# A minibinder on a Pseudanabaena nucleotidyltransferase domain protein

The target is a polymerase beta nucleotidyltransferase domain-containing protein from Pseudanabaena: MSEIINTPNRPLSELKQLVPNLVQEIPFLKLLILFGSRSTEQNHEDSDYDFALIYDREIYQDWKTKGGSWFGLYSIFENIFELPNEAVDLVDLNRCSEILAHVIACDGKLLYEKRSGEYDEFLKRSLMSHEQTKKMRQEQRQSLERKLQMLGV

The starting design is a minibinder of 86 residues: MSRASRLLRRAVKQAIKRAEILGAPLDFTEEELRIYERLQEIFANGDDPVDFAADPENFDFIGRYANHAPDNVEELRRQIERERRR

Predicted structure:
């Protein structure tokens, strides 16, 4: 019995060729990054595609008042990149945690920037040293411990 | 599978992956660990998460670790409520 391939393999070059079609559908897009296993070529046959977005907030909010929604973007990405249902993961880089942005900056590959330098600015803002990530995790742990002590746990 | 179930399965997958990225399981409370392990089972088995996520504590966990903005979390909750009323 042959195995069923759940998600087609779309190499980076093929994704880049489709980006102009995506931009026509979502003109608020400023930066698009592929990250995760598909960007590091450590993917499995059922791995999803992890995309991270920076967008113009005013244009995005206007688009939402006209019926758009964050969850509507999944269908747009699936249609444009010809990916099956549940194969797309989207990260809102305008509103994500610092450590998640750091991981995306480390592993990500650029698919689109509206203006030259936006990717470099993202990298400068988002890359942290190993000491910074360790300190942040320690602070999160200490904050949780203080909350638990207040609750008598 | 319904639209709400599909969105929720994506959110469950995201929550599992992002909790791992954050290193958060090392610091989970007993209740958080129980929720996390159940989500892993639900996702691995291909089960529909809708009934599990209807519990407010389980839903809050999913939203927190899927890293969704508050307005997106509220939209997802409304879609789950619509699905369960049908």
């Amino acid at each position: 019995m042959s195995e069923i391939i759940n998600t087609p393999n779309r190499p980076l070059s093929e994704l880049k060729q489709l980006v102009p079609n995506l931009v026509q559908e979502i003109p608020f897009l400023k930066l698009l990054i592929l990250f995760g296993s598909r960007s590091t070529e450590q993917n499995h046959e059922d791995s999803d595609y992890d995309f991270a977005l920076i967008y113009d907030r005013e244009i995005y909010q206007d688009w939402k008042t006209k019926g758009g929604s964050w969850f509507g973007l999944y269908s747009i990405f699936e249609n444009i990149f010809e990916l099956p249902n549940e194969a797309v993961d989207l990260v809102d880089l305008n509103r994500c945690s610092e450590i998640l942005a750091h991981v995306i900056a480390c592993d990500g590959k650029l698919l689109y920037e509206k203006r030259s330098g936006e990717y470099d600015e993202f990298l400068k803002r988002s890359l942290m040293s190993h000491e910074q990530t360790k300190k942040m995790r320690q602070e999160q742990r200490q904050s949780l411990e203080r909350k638990l002590q207040m609750l008598g746990v | 599978m319904s639209r709400a179930s599909r969105l929720l399965r994506r959110a469950v997958k995201q929550a599992i992956k992002r909790a791992e990225i954050l290193g958060a399981p090392l610091d989970f409370t007993e209740e958080e660990l129980r929720i996390y392990e159940r989500l892993q089972e639900i996702f691995a088995n291909g089960d529909d998460p809708v009934d599990f996520a209807a519990d407010p504590e389980n839903f809050d966990f999913i939203g927190r670790y899927a890293n969704h903005a508050p307005d997106n979390v509220e939209e997802l909750r409304r879609q789950i409520e619509r699905e369960r009323r049908r």

The target's site has an acidic stretch (D48, D50, E86, D89), an aromatic patch (W70, F71, Y74) and an aliphatic patch (I99, L100, V103). Binder helix 1 runs across all three, while helix 5 and the loop before it lie against the aromatic patch and the target's R95.

All structures here are predictions, and every verdict on binding comes from scoring their interfaces, not from measurement. Each step is compared with the parent sequence, the best design up to that point.

## Helix 1 and the loop after it

Step 1 replaces R with L at position 18, in helix 1, and predicted binding is essentially unchanged. Arginine forms a salt bridge with target D89, hydrogen-bonds to the L90 backbone and rests against L100. Leucine keeps only the L100 contact. The pose shifts, binder Q14 loses its bond to target Y74, and binder N67 reaches target V91 and D92, so gains may offset losses. The parent sequence stays.

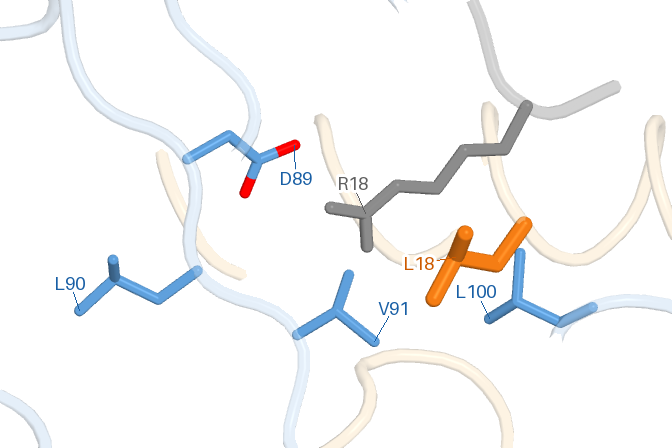
R to L at position 18 near target D89, L90, V91 and L100, with the old side chain gray, the new one orange and target residues blue. Each close-up shows one of several predicted models, with close polar atoms joined by dashes; only those that persist from model to model count as bonds in the text.

In step 2, D to A at position 27 is predicted to boost binding. This loop aspartate only grazes target L144, and alanine has no lasting contact, so the contacts do not explain the gain. The replacement enters the parent sequence.

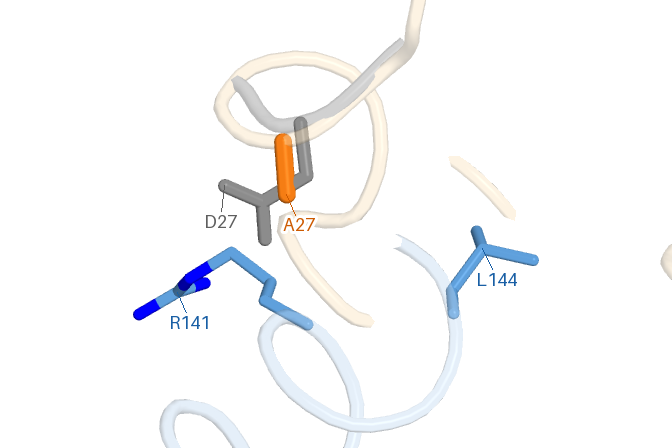
D to A at position 27, with target R141 and L144.

## The polar face of helix 1

Step 3 combines R to N at position 10 with A to Y at position 69, and the design is far inferior by the score. In the parent sequence, R10 lies against target Y74 and E86, pairs with E78, and hydrogen-bonds to N85 and the V88 backbone. Binder A69, in a loop, touches target R95. The variant cannot be placed reliably. Short, neutral asparagine may fail to span arginine's partners, or tyrosine may crowd the loop. Neither is kept.

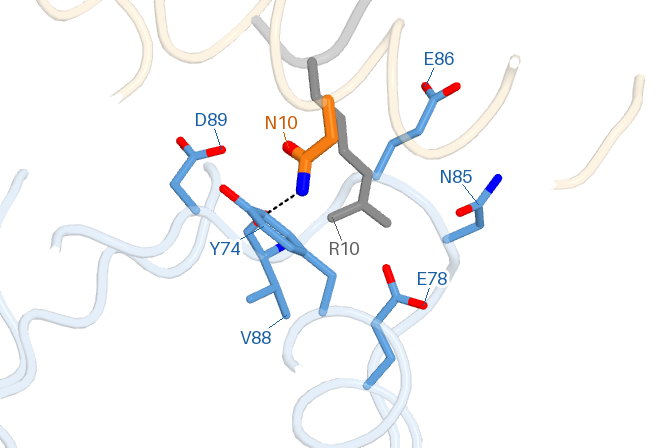
R to N at position 10, with target Y74, E78, N85, E86, V88 and D89.

With Q to K at position 14, step 4, the modelled interface deteriorates sharply. Glutamine hydrogen-bonds to target Y74 and D89, whereas the lysine variant has no dependable binding mode and is dropped. A positive charge might seem suited to D89, but binder K17 and R18 already pair with it. Lysine also cannot accept a hydrogen bond, which may matter beside Y74.

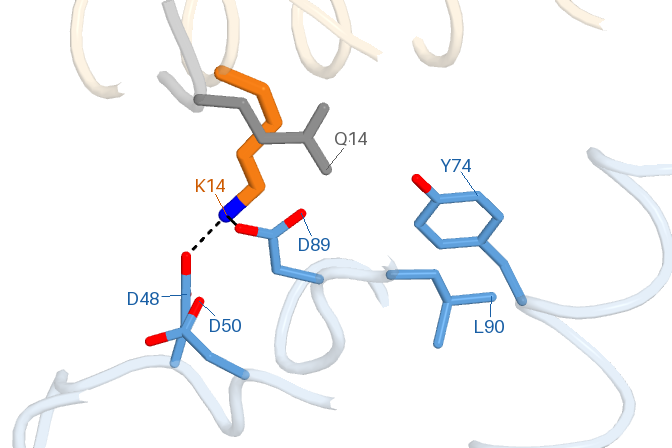
Q to K at position 14, with target D48, D50, Y74, D89 and L90.

Step 5 makes K to T at position 17 and L to M at position 76, and underperforms badly in silico. K17 forms salt bridges with target D48, D50 and D89, while L76 in helix 5 leans on target F71. The prediction no longer settles on a trustworthy arrangement. Removing a positive charge from that acidic cluster seems the likelier cause, though the replacements are not tested apart. Both are discarded.

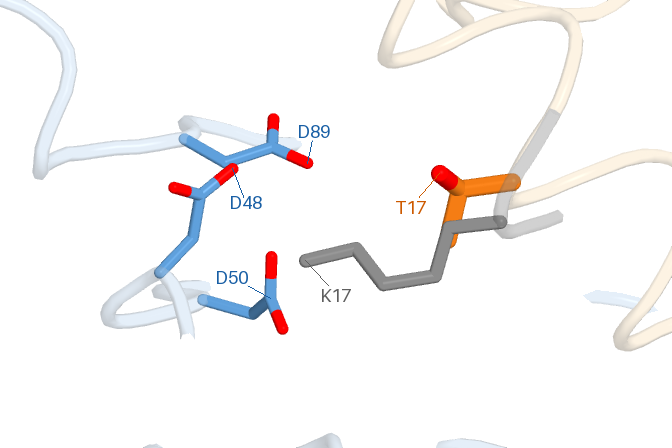
K to T at position 17, with target D48, D50 and D89.

## Position 18 and the target strand

The variant in step 6, R to Q at position 18, is predicted to bind worse. Glutamine touches target L100 but gives up arginine's links to D89 and the L90 backbone. Binder Q14 trades its D89 bond for one to that backbone, and R10 loses target E86 and V88. Since leucine was tolerated without the charge, a polar amide may simply be a poor neighbour for L100. Arginine remains.

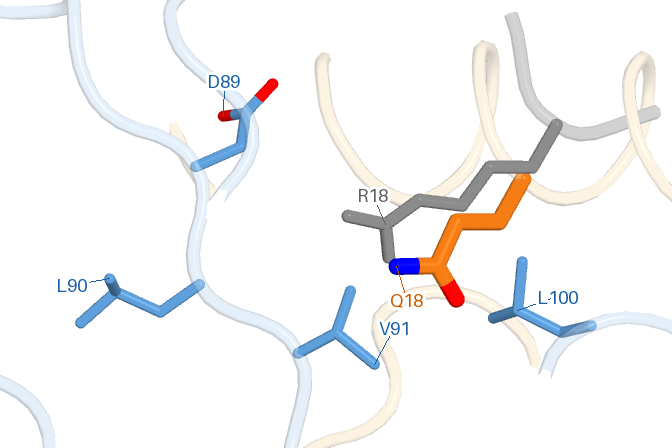
R to Q at position 18, with target D89, L90, V91 and L100.

Step 7 pairs R to H at position 6 with R to E at position 18, and is inferior by the score. Histidine hydrogen-bonds to target N85, which R6 only brushed. Glutamate meets L100 but loses the D89 and L90 links, and binder Q14 also lets go of D89. The result resembles that of glutamine, suggesting position 18 is responsible, although histidine's share is unknown. The pair is set aside.

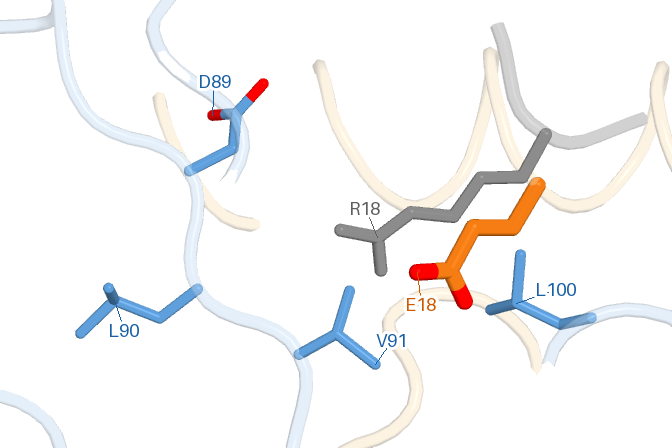
R to E at position 18, with target D89, L90, V91 and L100.

R to F at position 18, step 8, is predicted to diminish binding. The ring reaches target F35 and V91 in place of arginine's polar links. Elsewhere, binder R10 loses target N85, K13 loses its close fit against D48, and binder D71 loses its salt bridge to R95. Hydrophobicity alone appears insufficient, perhaps because a rigid ring fits less easily than leucine. The parent sequence stands.

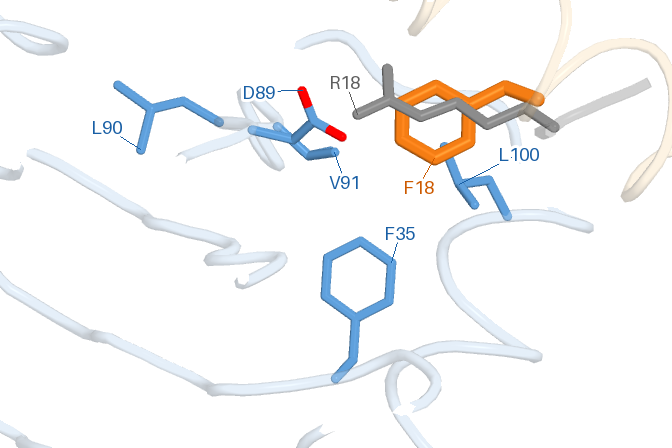
R to F at position 18, with target F35, D89, L90, V91 and L100.

## Around the aromatic patch

Step 9 introduces L to N at position 7 and Q to E at position 14, and the modelled interface improves greatly. Asparagine sits against target F71, as leucine did. Glutamate keeps the hydrogen bond to Y74, now also nestles against that ring, and bonds to the L90 backbone. It lies close to the like charge of D89, but binder K13 gains a salt bridge to D89 as R18 loses its own, and the nearby lysines plausibly ease the repulsion. Binder N67 gains the target's R95 backbone, while R10 loses E86 and V88. The visible changes centre on position 14, yet neither replacement is isolated. Both are carried forward.

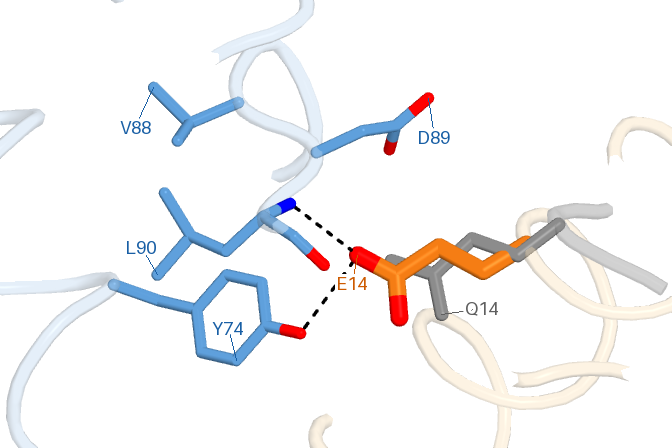
Q to E at position 14, with target Y74, V88, D89 and L90.

In step 10, H to Y at position 68 outperforms the parent sequence in silico. The loop histidine only skims the aromatic patch. Tyrosine settles against target W70 and F71 and hydrogen-bonds to Y74, probably because its larger ring and hydroxyl reach further. Binder N67 also gains a bond to the target's D92 backbone, and N72 one to K64. Tyrosine is retained.

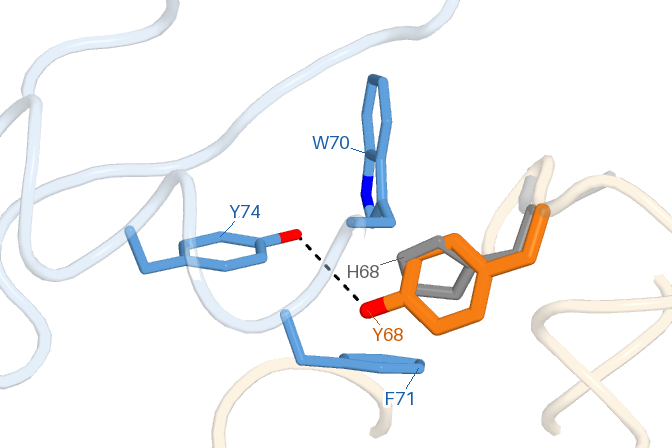
H to Y at position 68, with target W70, F71 and Y74.

## The far end of helix 1

L to W at position 26, step 11, leaves the score about level. The loop leucine has only a glancing contact with target L144, and tryptophan finds no stable partner. Binder N67 loses target D92 and Y68 loses W70, at no evident cost. Extra bulk seems to offer nothing at this edge, and leucine stays.

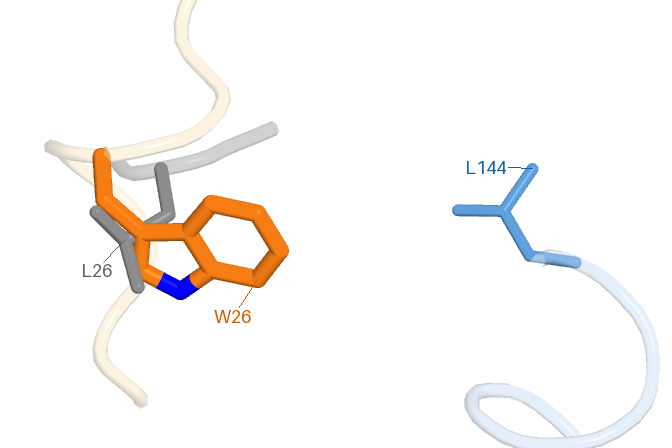
L to W at position 26, with target L144.

Step 12, L to E at position 22, is predicted to bind about as well as the parent sequence. Both side chains touch target I99. Glutamate adds a hydrogen bond to S97, while the binder's backbone bond to Q140 disappears. This looks like an even exchange, and it is not adopted.

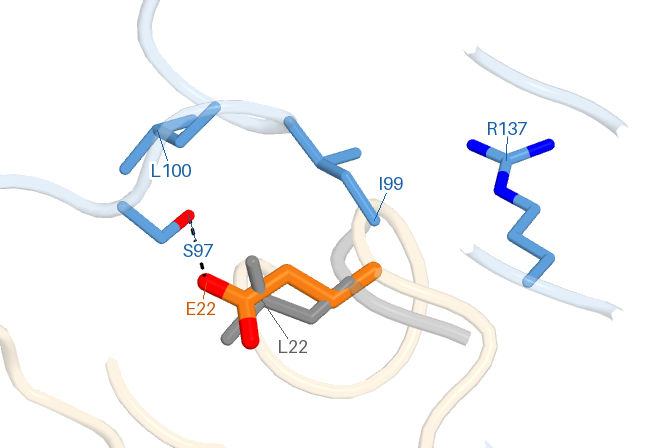
L to E at position 22, with target S97, I99, L100 and R137.

Step 13 joins R to N at position 18 with I to T at position 21, and the modelled interface deteriorates. By now R18 bonds to the target's L90 backbone and lies along V91 and L100, whereas asparagine scarcely reaches L100. Threonine preserves isoleucine's contacts with L100 and V103 and its backbone bond to R137. The losses point to position 18, though a smaller, more polar residue at 21 may contribute. Neither is kept.

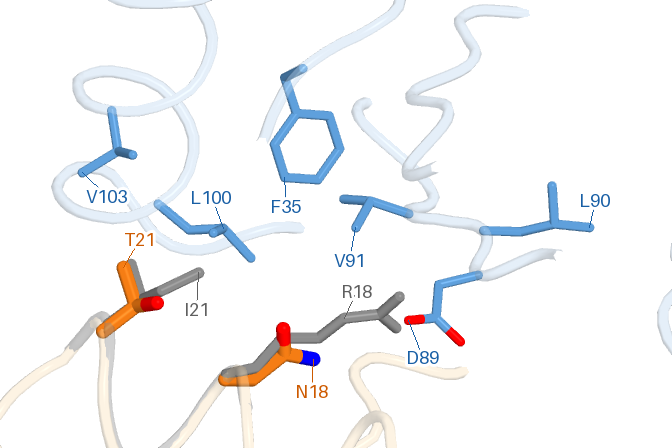
I to T at position 21 and R to N at position 18, with target F35, D89, L90, V91, L100 and V103.

## Helix 1 from F71 to L100

With N to V at position 7, step 14, the design is predicted to bind much worse. Valine still touches target F71, and the one contact lost is the bond from binder Y68 to target Y74, which hardly explains so large a drop. Leucine and asparagine both branch further from the backbone, so valine's shape may suit this helical site poorly. Asparagine remains.

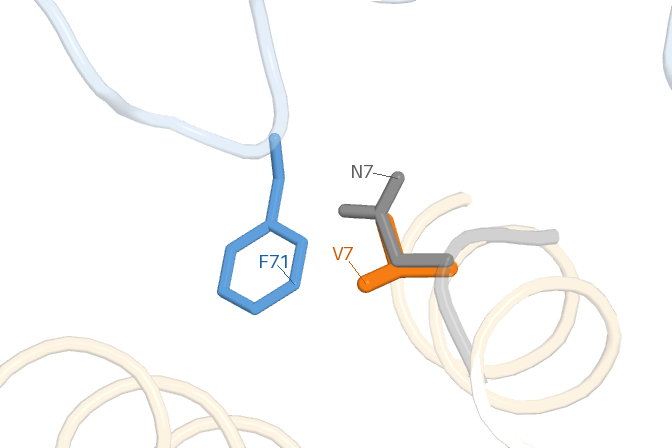
N to V at position 7, with target F71.

K to Y at position 13, step 15, underperforms in silico. Lysine pairs with target D48 and D89 and bonds to the E86 backbone. Tyrosine instead lies against F71, Y74 and E86 and hydrogen-bonds to E78, with the binder in a different pose. The lysine probably helps hold helix 1 in register on the acidic stretch, and it stays.

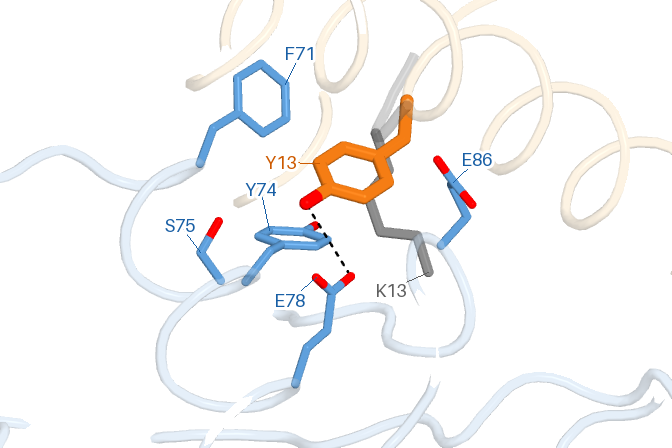
K to Y at position 13, with the old binder laid onto the new pose and target F71, Y74, S75, E78 and E86 drawn.

Step 16 makes E to Y at position 14 and N to K at position 67, and is predicted to diminish binding severely. The binder sits differently. Tyrosine touches target E86, abandoning glutamate's contacts with Y74, D89 and L90. Lysine finds no lasting partner where asparagine bonded to the backbone of D92 and R95. Either loss could be responsible, and both replacements are dropped.

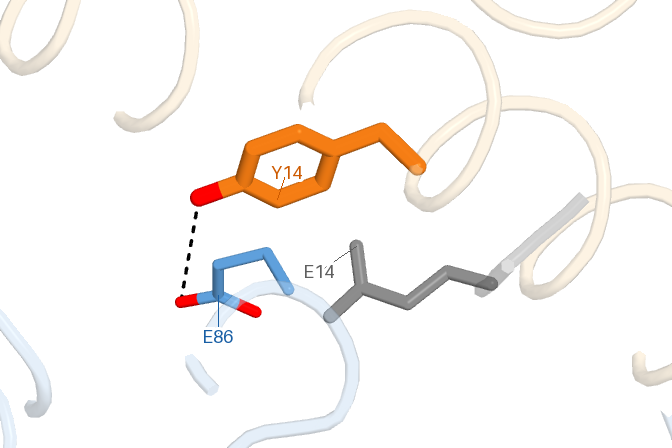
E to Y at position 14, with the old binder laid onto the new pose and target E86 drawn.

In step 17, R to V at position 18 makes little difference to the score. Valine keeps target L100 but loses V91 and the L90 backbone bond, while binder K13 and L22 draw closer to target D89 and L100, respectively. As with leucine, a modest aliphatic group seems able to stand in for arginine. The parent sequence is unchanged.

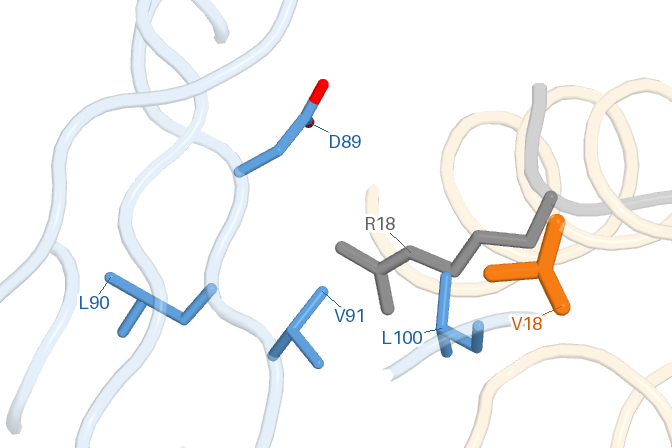
R to V at position 18, with target D89, L90, V91 and L100.

## The whole interface

The best design comes from step 10 and carries L to N at position 7, Q to E at 14, D to A at 27 and H to Y at 68. Its interface is confidently modelled, and it is predicted to bind far better than the starting design.

Its sequence is: MSRASRNLRRAVKEAIKRAEILGAPLAFTEEELRIYERLQEIFANGDDPVDFAADPENFDFIGRYANYAPDNVEELRRQIERERRR

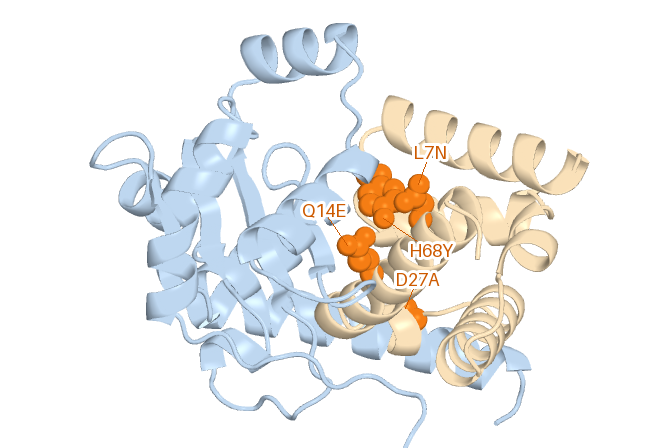
The final complex, with the target pale blue, the binder pale orange and side chains that differ from the start as orange spheres.

The predictions favor long, positive side chains along binder helix 1: K13 and K17 at the target's D48, D50 and D89, and R10 at E78. The evidence is direct for position 13 and comes from paired replacements for 10 and 17. Amid these charges, position 14 appears to need a hydrogen-bond acceptor for target Y74, with glutamate, alongside asparagine at 7, the best combination seen.

At the aromatic patch, the models prefer tyrosine at binder position 68, with N7, N72 and L76 also covering target F71 and N67 bonding to the nearby target backbone. At the aliphatic patch, position 18 accepts arginine, leucine or valine, beside I21. Positions 22 and 26 tolerate the changes tried, and alanine is favored over aspartate at 27.

The predictions argue against lysine at 14, valine at 7, tyrosine at 13, and phenylalanine or shorter polar side chains at 18.